# Interface mutations in a minibinder against a RelE/ParE family toxin

Target, a type II toxin-antitoxin system RelE/ParE family toxin from Gammaproteobacteria: MCAEKTEQQEVDVYMSRRFEKYFDSLTEPEQKEVDEQIELIMDNPEIGEKKKGDLDFLRVHKFRMNNQQYLLAYSWVEQKVKIYLLSMGSHENFYDDQKRHRKADLRLIS

Starting minibinder, 69 residues: ETLHRLRMHAGGRESEFVFTRSNISDETLRRLAKEPHWLLGYRIIVRLLELSPAEAAEVEARLRRFRAQ

The site had two main parts. The binder's first strand paired with a target strand along Q9 to M15, while its second helix lay against an acidic target helix bearing D35, E36, E39 and D43. Between them, a binder loop reached target M15, E20 and F23. All structures and binding scores were computed predictions, not measurements.

Each binder mutant was compared with its parent sequence, the best design up to that point, and replaced it only by scoring above it.

## The loop and the second helix

Mutant 1 carried H37→N in the loop, where histidine had rested against target M15, E20, F23 and D35 and hydrogen-bonded to both acids. It scored far below the parent sequence. No reliable complex was predicted. Asparagine can also donate hydrogen bonds, but may have been too short to bridge the two carboxylates.

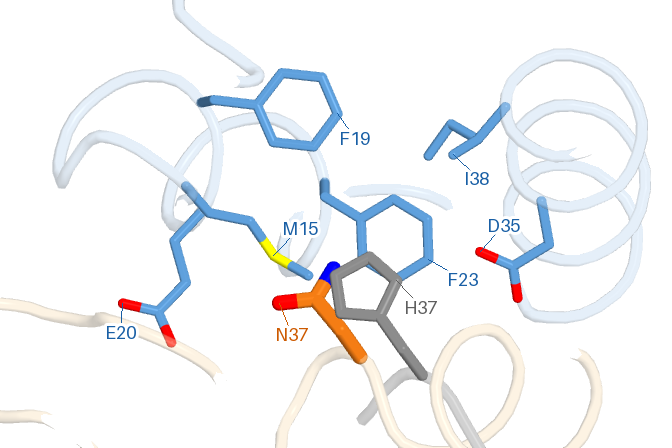
H37→N, with the old side chain in gray, the new one in orange and target residues, including M15, E20, F23 and D35, in blue. Throughout, dashed lines are the polar contacts of just the one model drawn; the text follows the consensus of the predictions, so the two can differ.

Mutant 2 combined L40→A, R47→H and L48→K in the second helix. Binder L40 had contacted target D35, I38 and E39, binder R47 had formed salt bridges with target E39 and D43, and binder L48 had touched target V11. The score fell far below that of the parent sequence, and the binder could not be placed with confidence. Lost packing and lost charge pairing were both plausible causes, but could not be separated.

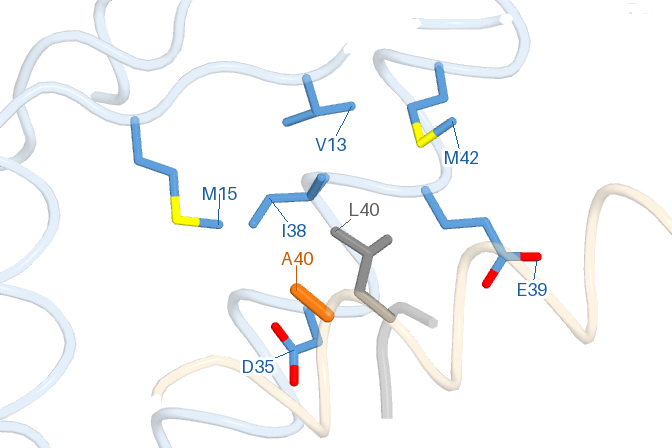
L40→A, shown with target V13, M15, D35, I38, E39 and M42.

## The paired strands and the adjoining loop

In mutant 3, L3→F replaced a first-strand leucine that only grazed target Q9. It scored about level with the parent sequence and was not kept. Binder F3 made backbone hydrogen bonds with target E7 and Q9, but such bonds need no particular side chain, so the ring probably added little.

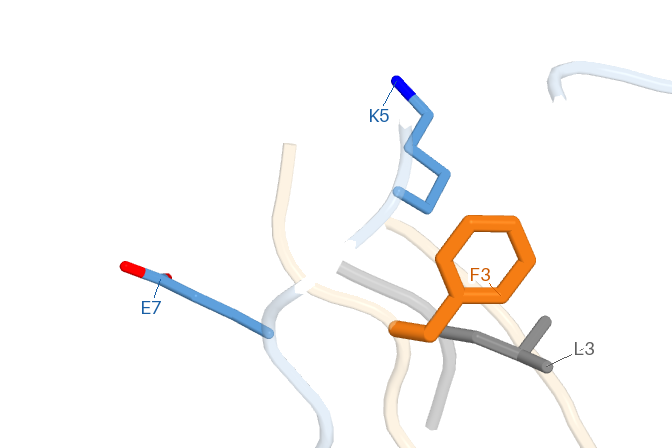
L3→F beside target K5 and E7.

Mutant 4 introduced H37→W at the histidine linking target E20 and D35. This scored below the parent sequence. Tryptophan touched only target M15 and made neither hydrogen bond. New contacts elsewhere, including a salt bridge from binder R64 to target E28, apparently did not compensate.

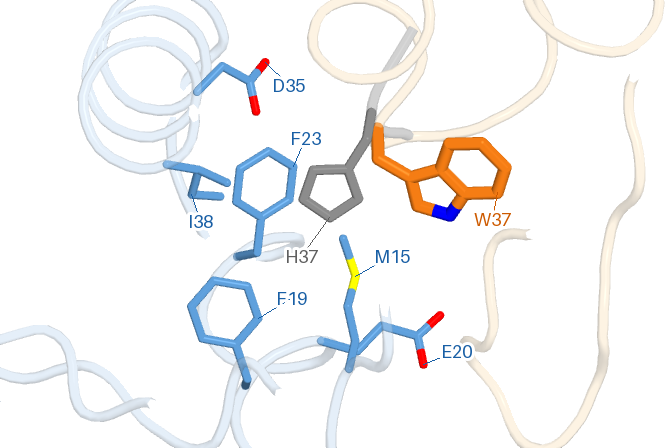
H37→W among target M15, F19, E20, F23, D35 and I38.

Mutant 5, R7→A, shortened a strand residue that formed salt bridges with target E10 and D12 and backbone hydrogen bonds with target V11 and V13. It scored far below the parent sequence and yielded no dependable binding geometry. Since alanine retains the backbone groups, the loss likely reflected the missing salt bridges, perhaps along with alanine's weaker preference for strands.

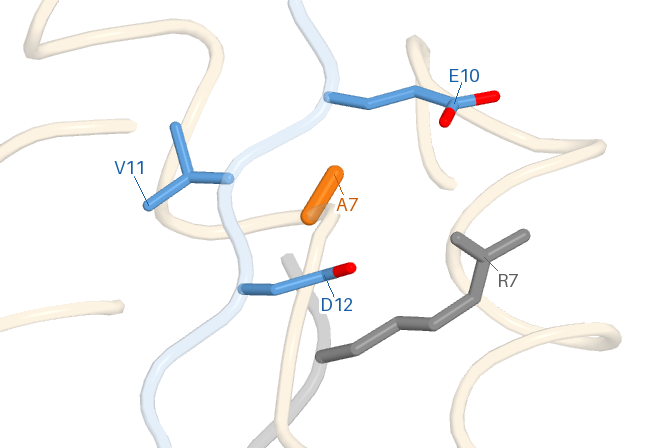
R7→A, overlaid on the parent's pose, with target E10, V11 and D12.

## The helical face and the loop before it

Mutant 6 carried L48→E, at a second-helix leucine that lay against target V11. It scored above the parent sequence and took its place. Glutamate still touched target V11, while binder T2 gained a contact with target Q8 and binder R5 lost its salt bridge to target E10. These changes did not clearly explain the gain.

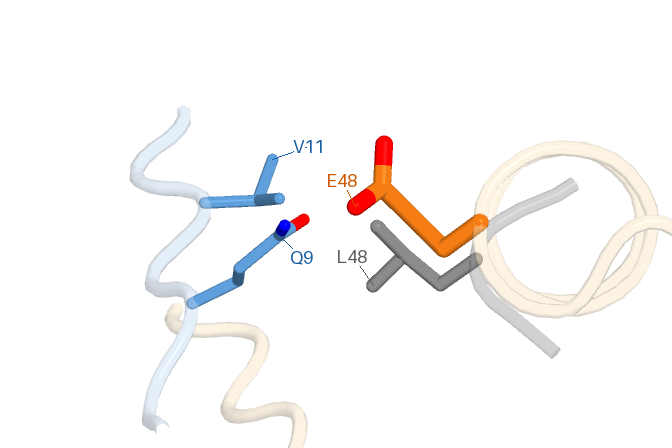
L48→E next to target Q9 and V11.

With binder E48 in place, mutant 7 applied H37→L to the histidine that hydrogen-bonded to target E20 and D35. Its score was far below that of the parent sequence. Leucine kept contact with target M15 and F23 but could bond to neither acid, suggesting that nonpolar packing alone was insufficient here. A new salt bridge from binder R13 to target E20 did not rescue it.

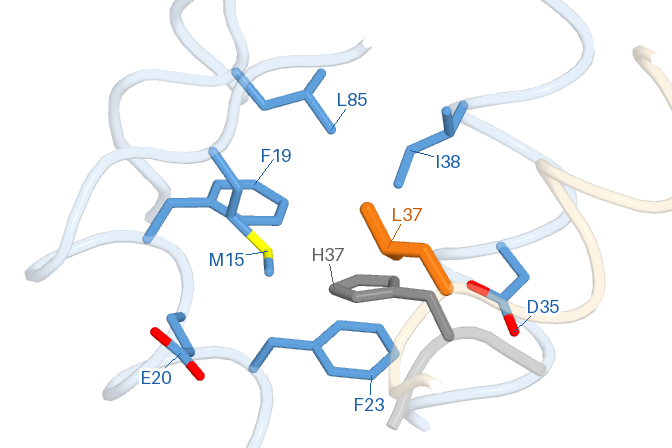
H37→L with target M15, F19, E20, F23 and D35.

In mutant 8, L40→I altered the leucine seated against target D35, I38 and E39. The isomer scored far below the parent sequence. Isoleucine still touched target D35 and I38, but lost the contact with target E39 and the backbone hydrogen bond to target D35. Branching close to the backbone may have kept the helix from settling against the target.

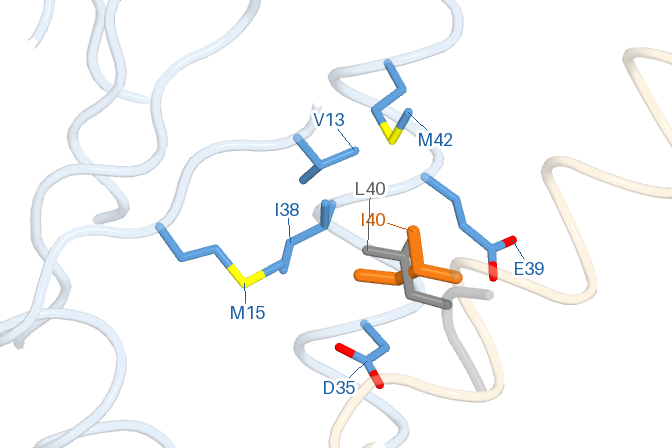
L40→I facing target V13, M15, D35, I38, E39 and M42.

Mutant 9, R43→W, replaced a helix arginine that lay against target E36 and E39 and formed salt bridges with both. It scored above the parent sequence and was carried forward. Tryptophan contacted the same glutamates, and binder M8 gained a contact with target V13. The broad ring may have covered their aliphatic portions well enough to offset the lost charge pairs.

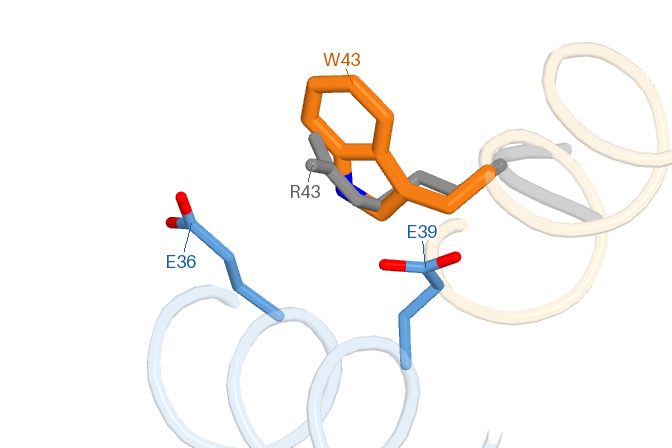
R43→W opposite target E36 and E39.

Mutant 10 combined H37→L, L39→R and W43→R. Binder H37 had bridged target E20 and D35, binder L39 had touched target K32 and D35, and binder W43 had covered target E36 and E39. Together the mutations scored far below the parent sequence. Binder R39 and R43 formed salt bridges with target E28 and E39, respectively, but binder L37 again lacked the histidine's hydrogen bonds. Judging from mutant 7, that loss could have sufficed.

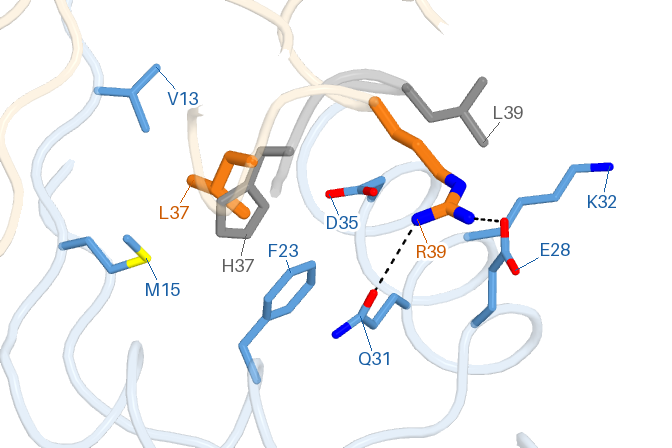
H37→L and L39→R with target M15, F23, E28, K32 and D35.

## The strand edge and the helix flanks

Mutant 11 carried R5→E, at a residue whose backbone paired with target Q9 and V11. It scored below the parent sequence. The pairing survived, but the new carboxylate sat near target E10, and binder T2 and G11 lost contacts with target Q8 and R17, respectively. Repulsion was the likely cause, since the parent already lacked a salt bridge at this position.

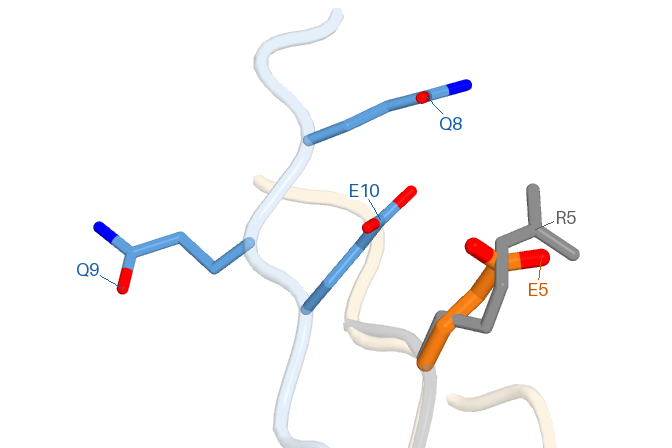
R5→E alongside target Q8, Q9 and E10.

Mutant 12 brought together R5→Q, G12→S and I44→R. Binder R5 had paired with the target strand, binder G12 had brushed target R17 from a loop, and binder I44 had nestled against target V11 and M42. This set scored far below the parent sequence, and its placement on the target was uncertain. A charged arginine in a nonpolar patch was a plausible cause, although none of these mutations was tested alone.

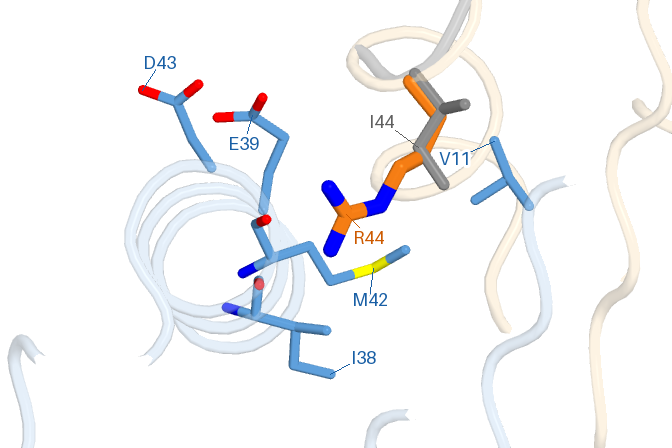
I44→R, overlaid on the parent's pose, with target V11, I38, E39, M42 and D43.

Mutant 13 combined S25→P, L39→Y and W43→R. Binder S25, in a loop, had no consistent target contact, whereas binder L39 had touched target K32 and D35, and binder W43 target E36 and E39. The mutant scored above the parent sequence, and all three mutations were kept. Tyrosine preserved the leucine's contacts and added target E36, binder R43 regained its salt bridge to target E39, and binder P36 met target F23. Tyrosine may have taken over surface left by tryptophan, and proline may have stiffened its loop, but their contributions were not isolated.

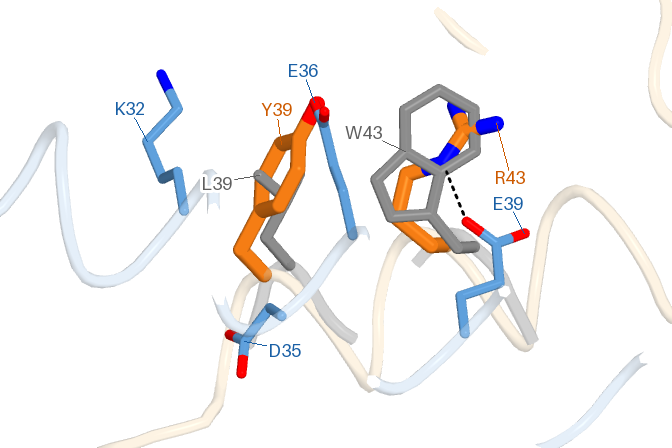
L39→Y and W43→R with target K32, D35, E36 and E39.

## The surface around target M15

Mutant 14 carried T2→I, H37→N and Y39→R. Binder T2 had lain along target E7, Q8 and Q9, binder H37 had bonded to target E20 and D35, and binder Y39 had covered target K32, D35 and E36. The result scored far below the parent sequence. Isoleucine retained only target Q9, asparagine only target M15 and F23, and arginine traded target E36 for a salt bridge to target E28. Mutant 1 pointed to the histidine's removal as a likely contributor.

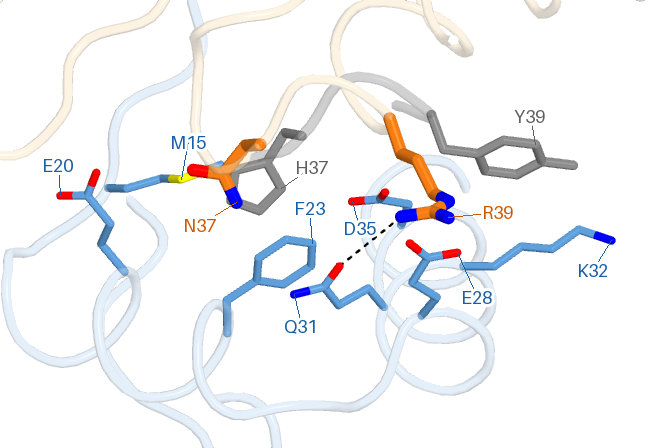
H37→N and Y39→R with target M15, E20, F23, E28, K32 and D35.

Mutant 15 repeated H37→L in the current parent sequence, where histidine still linked target E20 and D35. It scored far below that parent. Leucine contacted only target M15 and F23, and binder A10, Y39 and R47 each lost some packing. The intervening mutations had apparently not relieved the need for the hydrogen bonds.

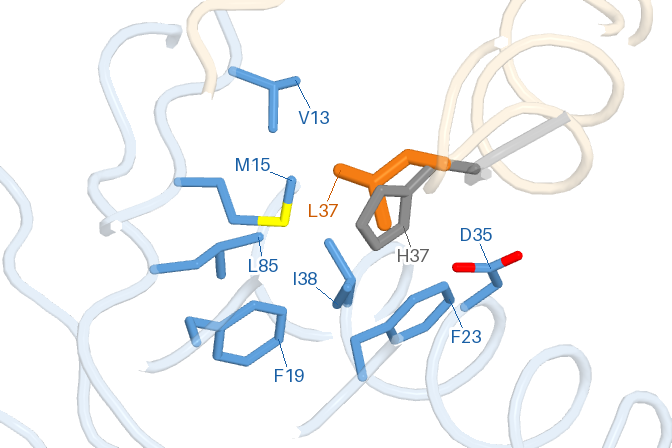
H37→L among target V13, M15, F19, F23, D35 and I38.

In mutant 16, M8→I changed a strand residue in marginal contact with target V13. The score was essentially unchanged, so the parent sequence was retained. Isoleucine sat against target V13 and M15, but this extra nonpolar contact seemed to contribute little.

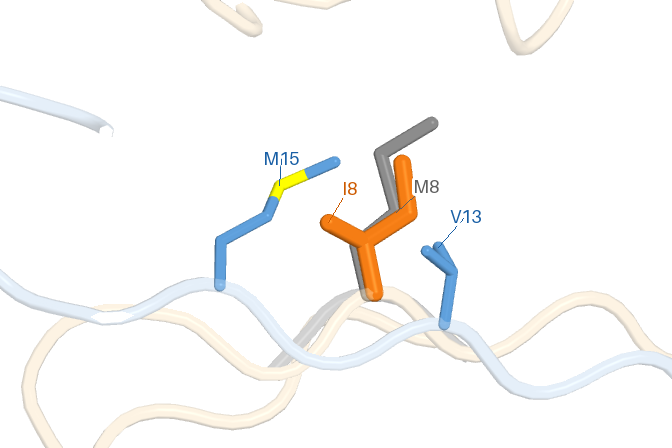
M8→I beside target V13 and M15.

Mutant 17, H37→F, exchanged the ring that touched target M15 and F23 and bonded to target E20 and D35. It scored far below the parent sequence. Phenylalanine reached target M15, F19 and F23 but had no side-chain donor for either acid. As with tryptophan, an aromatic ring appeared to be no substitute for histidine's polar contacts.

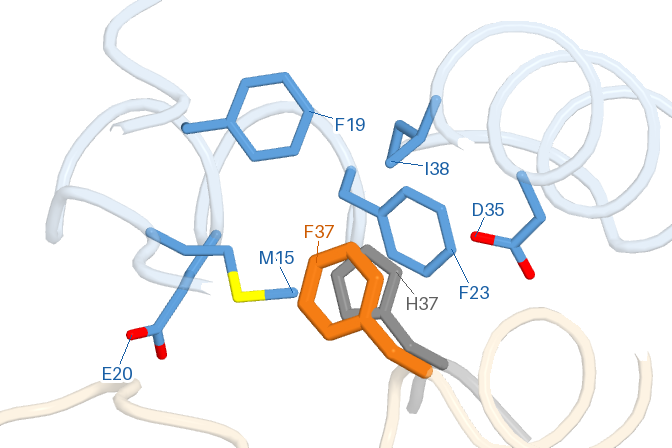
H37→F surrounded by target M15, F19, E20, F23, D35 and I38.

## The whole interface

The best design was mutant 13: ETLHRLRMHAGGRESEFVFTRSNIPDETLRRLAKEPHWYLGYRIIVRELELSPAEAAEVEARLRRFRAQ

It differed from the start by S25→P, L39→Y and L48→E, with position 43 back at arginine. It scored far above the starting design, and its interface was predicted with confidence.

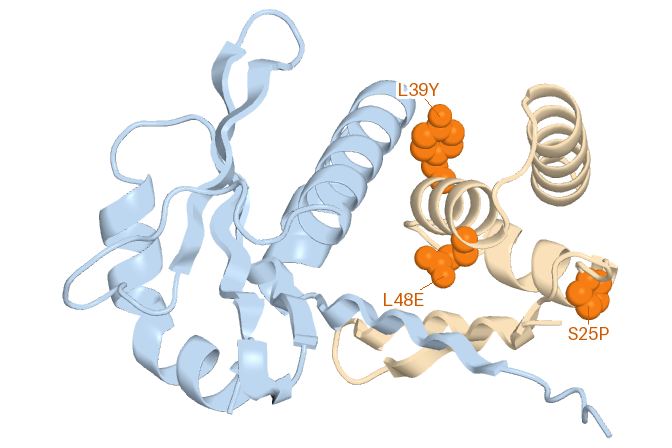
The final complex, with the target in pale blue, the binder in pale orange and side chains that differ from the start as orange spheres.

The predictions favored a binder that paired its backbone with the target strand and offered R7 to target E10 and D12. They consistently favored histidine at binder position 37, probably because it could both pack against target M15 and F23 and hydrogen-bond to target E20 and D35. On the binder helix, leucine was preferred to isoleucine at position 40. Nonpolar I44 and positive R47 on that helix also appeared well matched to the target, although they were changed only in combinations.

Other binder positions allowed more freedom: 43 accepted arginine or tryptophan, 48 favored glutamate over leucine, tyrosine at 39 belonged to the best combination, and the nonpolar swaps at 3 and 8 made little difference. The predictions argued against replacing binder H37, truncating binder R7, branching binder residue 40 near the backbone, or placing an acid at binder position 5 beside target E10.